Reading the interface of a minibinder for a DUF4873 protein

The starting design is a 92-residue minibinder that sets two helices and a loop against the strands and loops of its target, a DUF4873 domain-containing protein.

Target sequence: MSYDGPALIGATPVRLRLAGRWEPIDGRYHWGGRVAPDPAIAQLVRAGRRDVRVTIADRSAPARLAEVDPWGGVRITGVGTPPWPAEEEDDDGAGSP

Starting design: GKYTKEEALALLKETYDLIFDVAEKYGIWFDDPEGSHPLSWAEDNRLTVNGKEYTFTQLKNIIENGDDKDVTDDDIASALEERKAFLLRMLQ

Modelled complex:
Amino acid sequence: MSYDGPALIGATPVRLRLAGRWEPIDGRYHWGGRVAPDPAIAQLVRAGRRDVRVTIADRSAPARLAEVDPWGGVRITGVGTPPWPAEEEDDDGAGSP
Amino acid sequence: GKYTKEEALALLKETYDLIFDVAEKYGIWFDDPEGSHPLSWAEDNRLTVNGKEYTFTQLKNIIENGDDKDVTDDDIASALEERKAFLLRMLQ
């Protein structure tokens, strides 16, 4: 499951490229990826801010920001329901009783 | 050397971007290296050059500024080409 497109981190418009999967160890969905280079987001990370809220369309989820890469991009992770819409990947049972 | 500074920097960026392409293909999440759990993809994307491990930040700095006298731009580029080939194979 992946997403590549616009989002908000707080009130800041960004582009996110995200992927995720169920983690067998804790039985939760883990997702993450990177924020395209954005000076405001990079500054939040350099100032020590880690916990943010990501909004895609009408969905919102908590996330954590991590290191700023050498090109100004920022890594982002989350656990639980992801902020992008997901298709039901394991349920093709539209005709199932 | 075999690589100009510009070629080494371009190869570094290309290799870094391929790491995320692989992570996206396999649905591998990136964790905070913090306290990080050793499960972080960022921790696993260090490059060994001449027996020593470097982050991509360190490699960029060495190429741009010559901060490490134990490695040359050609040493770094050769290691990057090897890692790039591995990443491209994973994307097939």

Along the binder's first helix, Asp17 forms a salt bridge with target Arg34, Asp21 and Glu24 pair with target Arg17, and Phe20 lies against target Arg34 and Arg75. Binder Leu12, Lys13 and Tyr16 gather around target Trp71, joined by Lys60 from the third helix. In the binder's loop, Trp29 rests on target Trp31 and Asp32 pairs with target Arg64.

Nothing here is measured in an experiment; structures and binding effects alike are computed. Each design is built on, and compared with, the best so far, called the template.

If L12W/G27Y were the only difference from the template, would binding remain the same? No, it is predicted to fall sharply, and the binder cannot be placed with confidence. In the template, Leu12 meets target Trp71, while loop residue Gly27 grazes target Gly20 and Arg21. Both replacements add bulk, so crowding at either site is plausible.

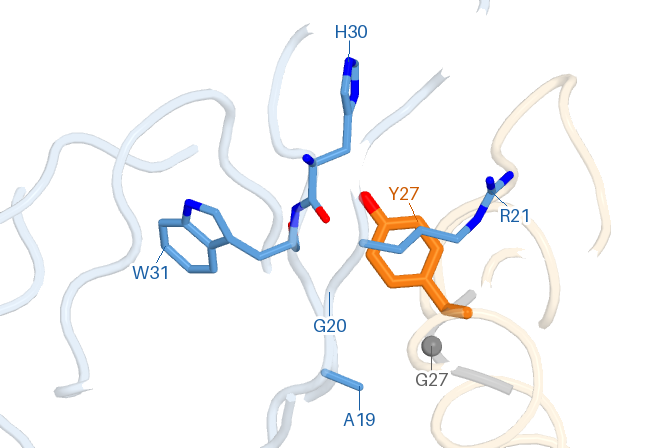
G27Y is laid onto the template's pose near target Gly20 and Arg21, with the old residue gray, the new one orange and target residues blue. Here and below, any dashes link polar atoms that lie close in one sampled model; the text goes by what most predictions agree on, which may be fewer bonds.

Is it true that W29Y/D32G would impair recognition of the target? Yes, predicted recognition is poorer. The pose shifts, and Tyr29 lies against target Gly20 and Arg21 instead of Trp31. Gly32 cannot keep the salt bridge to target Arg64, and may also loosen the binder's loop.

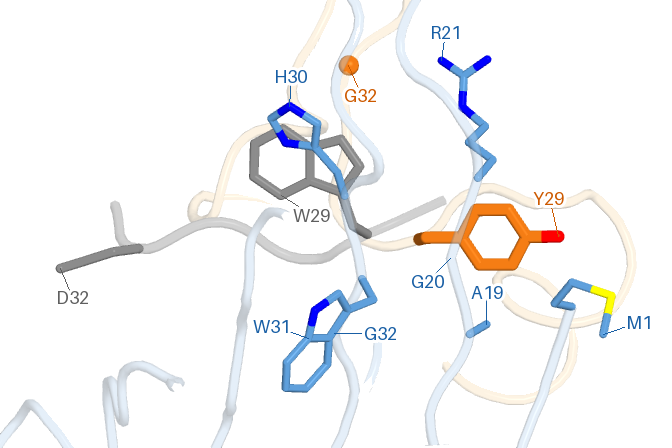
W29Y/D32G is shown with target Gly20, Arg21 and Trp31.

Is K13V/F30Q likely to hurt the interaction? Yes, severely, according to the prediction, which finds no reliable pose. Valine removes a positive charge near target Arg34, but it suits a helix less well than lysine and may cover target Trp71 poorly. Binder Phe30 only brushes target Thr77, so its contacts explain little.

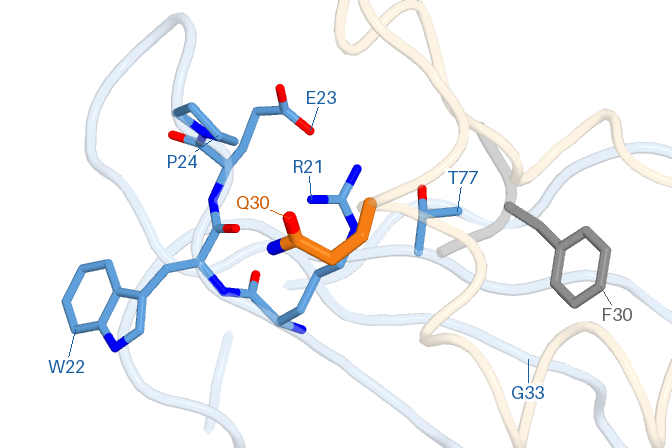
F30Q is laid onto the template's pose near target Arg21, Glu23 and Thr77.

Would binding stay the same with only Y16R/E34A changed? No, predicted binding drops steeply, with no dependable placement. Binder Tyr16 lies against target Asp69 and Trp71 and hydrogen-bonds to the aspartate, whereas loop residue Glu34 has no lasting contact. Losing the aromatic ring seems the likelier cause, though neither change is tested alone.

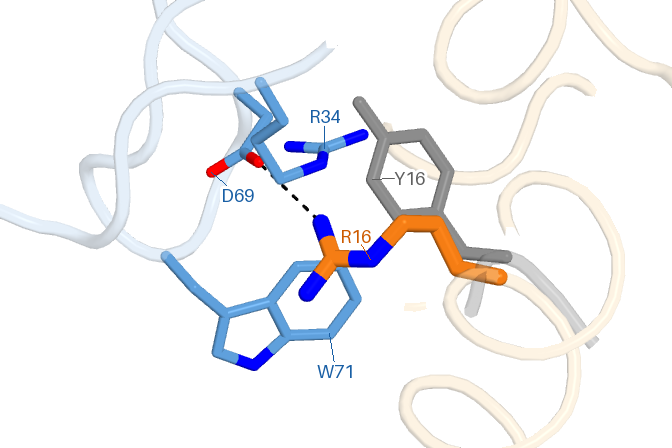
Y16R is shown with target Arg34, Asp69 and Trp71.

Suppose someone says E24S/K60E would impair recognition. Is that so? Yes, it is predicted to suffer greatly, and the pose becomes uncertain. Serine lacks the charge and reach with which Glu24 engages target Arg17 and Ala19. Glu60 puts a shorter, acidic chain where lysine leans on target Pro70 and Trp71, so both sites may be weakened.

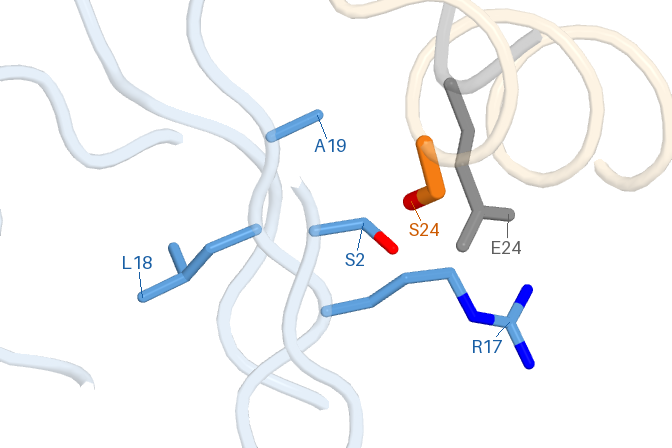
E24S is shown with target Arg17 and Ala19.

Could E24D/Y26Q hurt the interaction? Yes, the modelled loss is large, and no convincing complex emerges. Aspartate keeps the charge of Glu24 but may be too short to serve target Arg17 and Ala19. Tyr26, also in the binder's first helix, hardly reaches target Arg21, although it could matter to the binder's own fold.

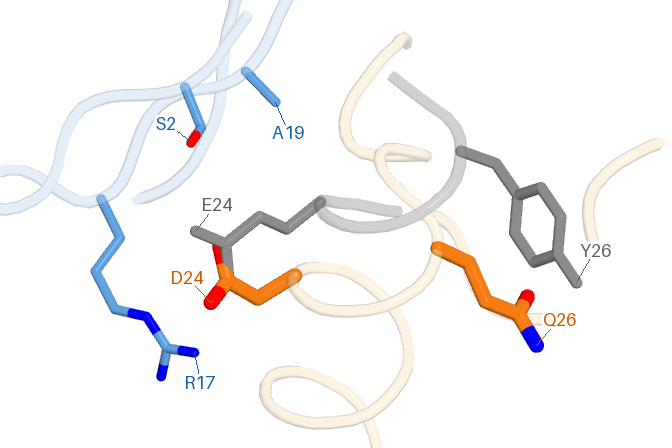
E24D/Y26Q is shown with target Ser2, Arg17 and Ala19.

If a design differed only by L12F/S40R, would binding hold steady? No, it is expected to be much weaker, and its placement is unresolved. A ring in place of Leu12 may again be too large beside target Trp71. Alternatively, arginine in the binder's loop may repel target Arg75, which Ser40 just skims.

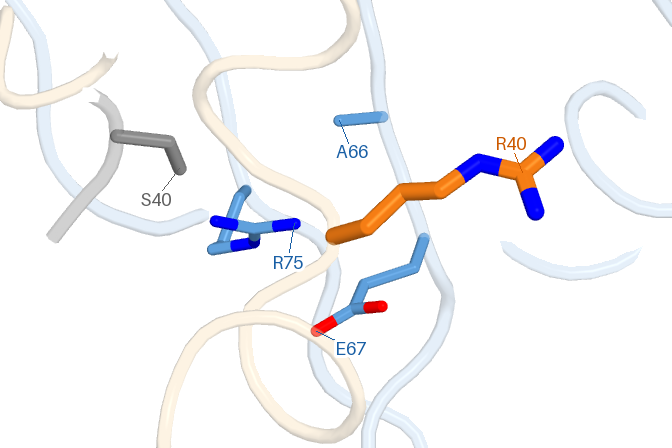
S40R is laid onto the template's pose near target Ala66, Glu67 and Arg75.

Is it fair to say that W29F/K60Y would impair recognition? No, predicted recognition improves greatly. Phe29 keeps the loop's contact with target Trp31 and adds target Gly32, whose lack of a side chain may let a compact ring settle close to the strand. Tyr60 meets target Pro70 and Trp71 as lysine does, but offers those rings a flat aromatic face. Either change could supply the gain, and both enter the template.

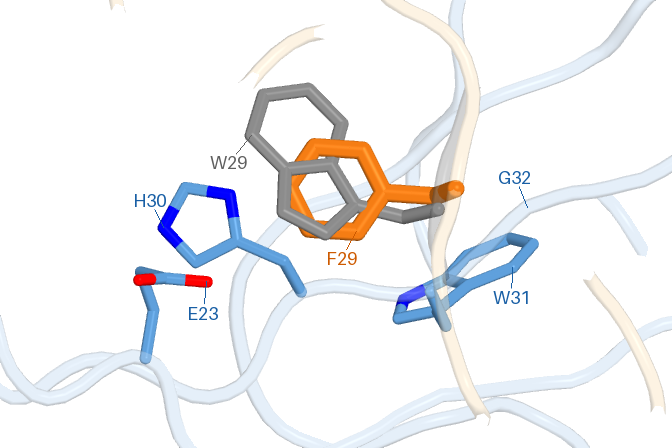
W29F is shown with target His30, Trp31 and Gly32.

Would you expect K13M/Y16Q to hurt the interaction? It does so badly in the prediction, leaving no trustworthy pose. Methionine could plausibly stand in for Lys13 against target Trp71. Glutamine can hydrogen-bond but lacks the broad surface that Tyr16 presents to target Asp69 and Trp71, which again suggests that the ring matters.

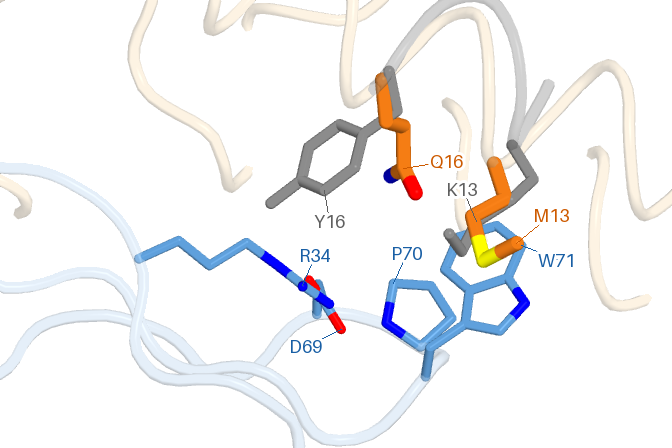
K13M/Y16Q is shown with target Arg34, Asp69 and Trp71.

With F30E/E34S as the only difference, would binding remain the same? No, it is predicted to increase. Phe30 has no stable partner in this template, whereas Glu30 hydrogen-bonds to target His30, and the backbone of binder Phe29 gains a hydrogen bond to target Arg75. Binder position 34 makes no lasting contact before or after. The contacts point toward Glu30 without isolating it, and both changes are carried forward.

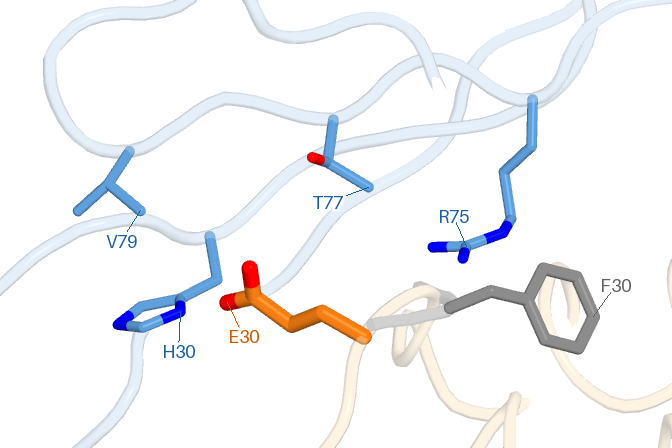
F30E is shown with target His30, Arg75 and Thr77.

True or false: would D17E/F29Y impair recognition? True, and by a wide predicted margin. The pose shifts, and Glu17 loses the salt bridge that aspartate makes with target Arg34. In this template Phe29 covers target Ala19, Gly32 and Gly33, but Tyr29 only grazes target Gly20 and Gly32 and loses the backbone bond to target Arg75. The longer acid, the added hydroxyl or both may unseat the binder.

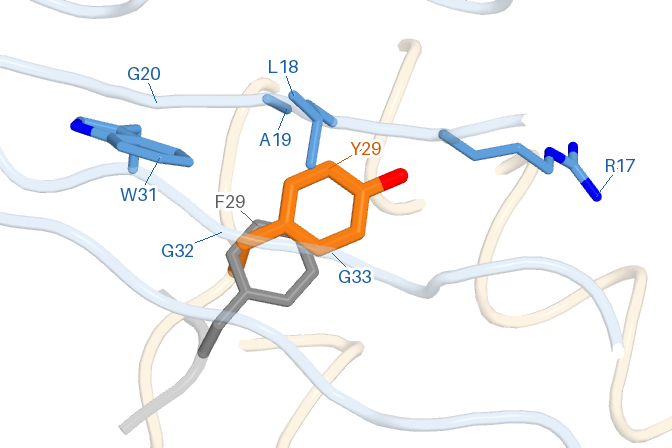
F29Y is shown with target Ala19, Gly20, Gly32 and Gly33.

Is E30R/H37P likely to harm the interaction? Yes, the computed penalty is large. Arg30 loses the hydrogen bond to target His30, and Pro37 gives up histidine's bond to target Arg21 and its contact with target Glu23. As the binder moves, its Phe29 and Trp41 both let go of target Arg75. Repulsion from that arginine and a loop constrained by proline are both reasonable explanations.

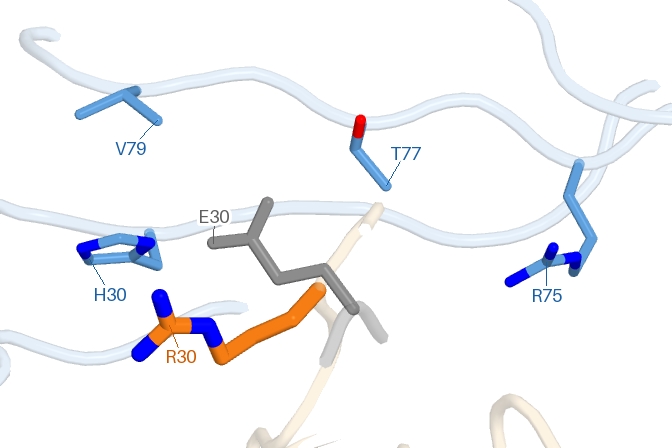
E30R is shown with target His30, Arg75 and Thr77.

Would D17A/I28V, with nothing else altered, leave binding as it is? No, predicted binding is far weaker, and no clear pose is found. Alanine cannot pair with target Arg34, and valine shortens the loop side chain that rests on target Arg21. Either loss could contribute.

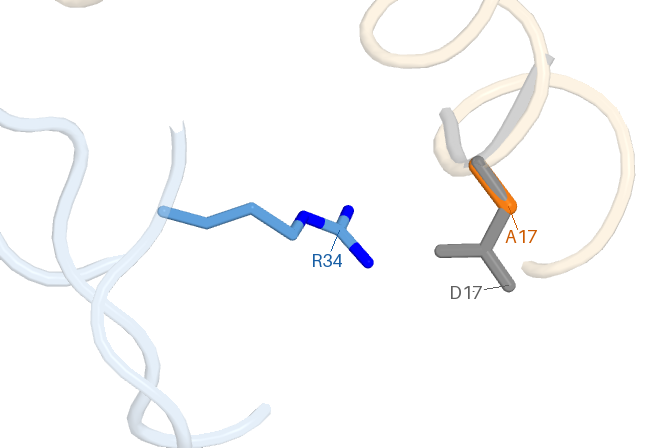
D17A is laid onto the template's pose beside target Arg34.

Does the claim that D17G/E24K would impair recognition hold up? Yes, modelled recognition is much poorer, with the binder's position in doubt. The changes remove acids that pair with target Arg34 and Arg17. Glycine may also destabilize the helix, while Lys24 would face a like charge.

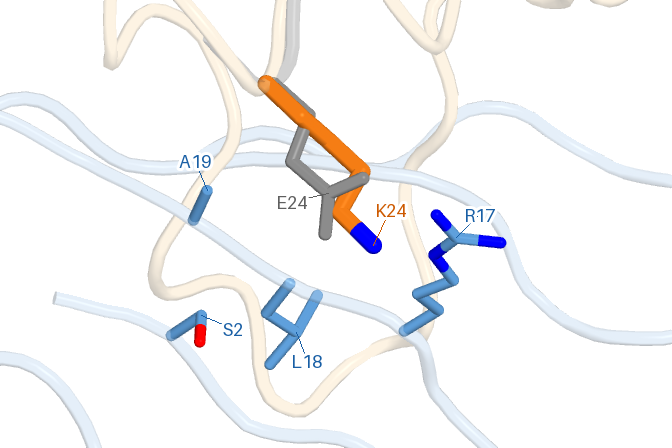
E24K is laid onto the template's pose near target Arg17 and Ala19.

Might W41F/D44L hurt the interaction? No, it is predicted to help. In the binder's second helix, Phe41 lies against target Arg75 as tryptophan does, and position 44 has no steady partner either way. Elsewhere, the binder's Gly27 backbone and Ser34 gain hydrogen bonds to target Arg21, and its Ser36 gains one to target Glu23. Binder Lys13 no longer sits close to the like charge of target Arg34, though binder Asp17 loses its salt bridge and Tyr16 its hydrogen bond. The benefit may be indirect, through a better-seated loop, and both changes join the template.

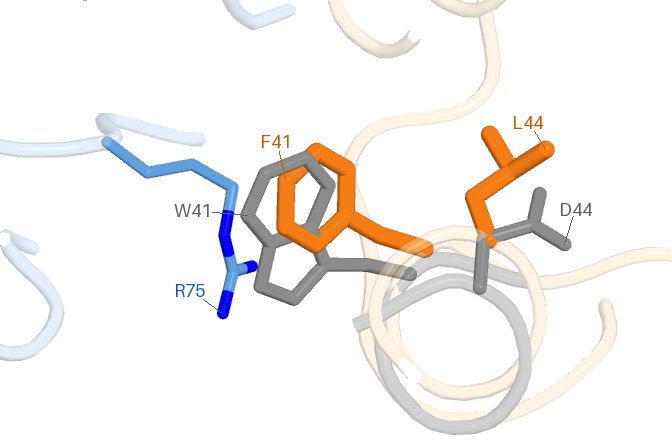
W41F/D44L is shown with target Arg75.

If D31Q/G35N were the only difference, would binding remain the same? Yes, it is predicted to be about the same. Gln31 trades a salt bridge with target Arg75 for a hydrogen bond, while Asn35 makes firmer contact with target Ile25 than glycine does. Binder Asp17 regains its salt bridge, but binder Gly27 loses its backbone bond. The exchanges appear to cancel, and the template is unchanged.

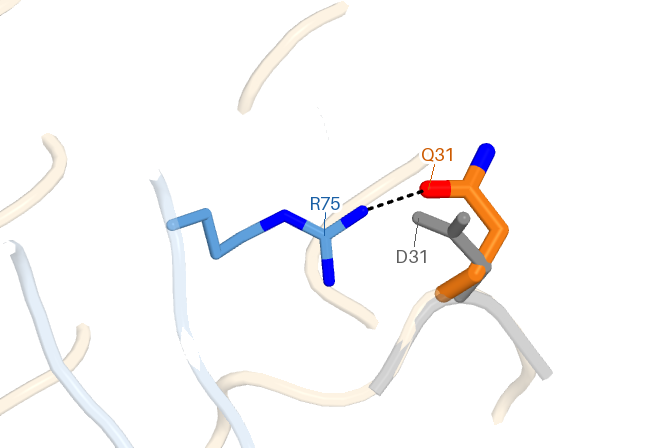
D31Q is shown with target Arg75.

Is it true that D21G/E24V would impair recognition? Yes, predicted recognition declines. Both salt bridges to target Arg17 disappear, and Gly21 scarcely reaches it. Val24 still lies against target Arg17 and Ala19, suggesting that nonpolar contact does not make up for the two acids.

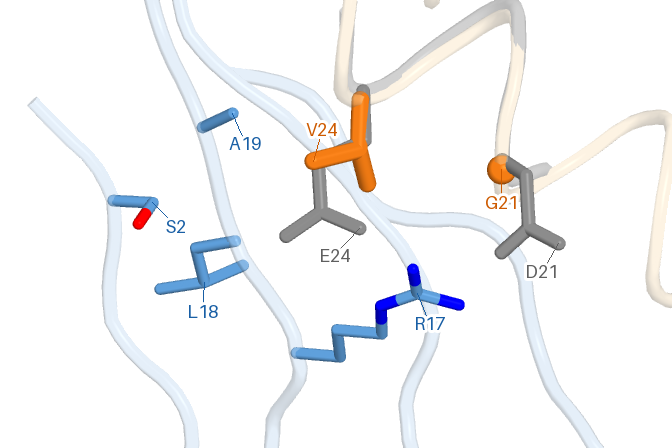
D21G/E24V is shown with target Arg17 and Ala19.

Can you tell whether F29Y/E30F is likely to hurt the interaction? The prediction says it does. Tyr29 keeps phenylalanine's contacts this time, though its hydroxyl may be poorly accommodated. Phe30 rests against target Glu23 and His30 but loses the hydrogen bond to that histidine and the contact with target Thr77. Binder Tyr16 regains its hydrogen bond while Phe20 leaves target Arg75, so no single cause is established.

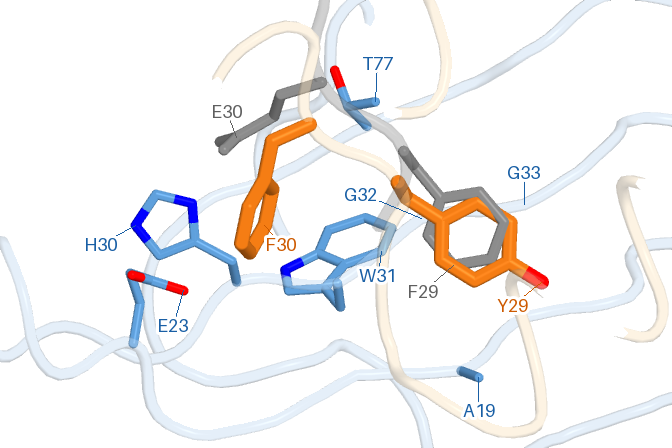
F29Y/E30F is shown with target Ala19, Glu23, His30 and Gly32.

The best design overall carries W29F/F30E/E34S/W41F/D44L/K60Y. It is predicted to bind far better than the start, and its interface is modelled with confidence.

Final design: GKYTKEEALALLKETYDLIFDVAEKYGIFEDDPSGSHPLSFAELNRLTVNGKEYTFTQLYNIIENGDDKDVTDDDIASALEERKAFLLRMLQ

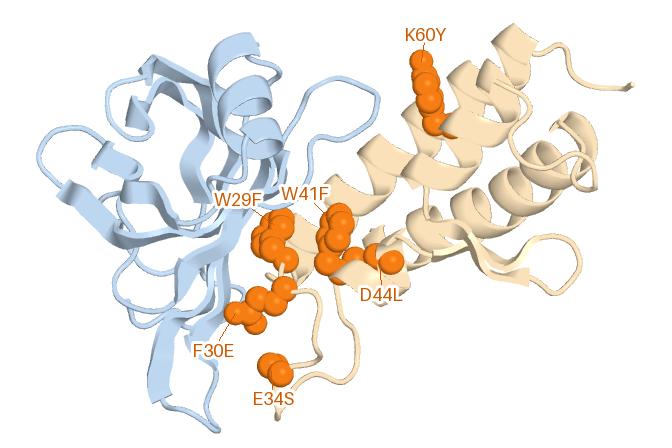
The whole final complex is shown with the target pale blue, the binder pale orange and the side chains that differ from the start as orange spheres.

The predictions favor a binder that surrounds target Pro70 and Trp71, using aromatic Tyr16 and Tyr60 supported by Leu12, Lys13 and Thr57. On the strands, they favor a compact nonpolar ring, Phe29, over target Ala19, Gly32 and Gly33, with binder Phe20 and Phe41 against target Arg75. Around these rings, the preferred partners are acidic or polar: binder Asp21 and Glu24 for target Arg17, Glu30 for target His30, and Asp31 for target Arg75, where glutamine also appears tolerable. Small hydrogen-bonding side chains at binder positions 34 and 36 serve target Arg21 and Glu23.

The predictions disfavor designs with extra bulk at binder position 12, no ring at 16, a replacement for Glu24, tyrosine at 29 or new positive charge near target Arg75. Every design replacing binder Asp17 also fares poorly, although the best design does without its salt bridge. Because the changes come in pairs, each preference for a single position remains an inference.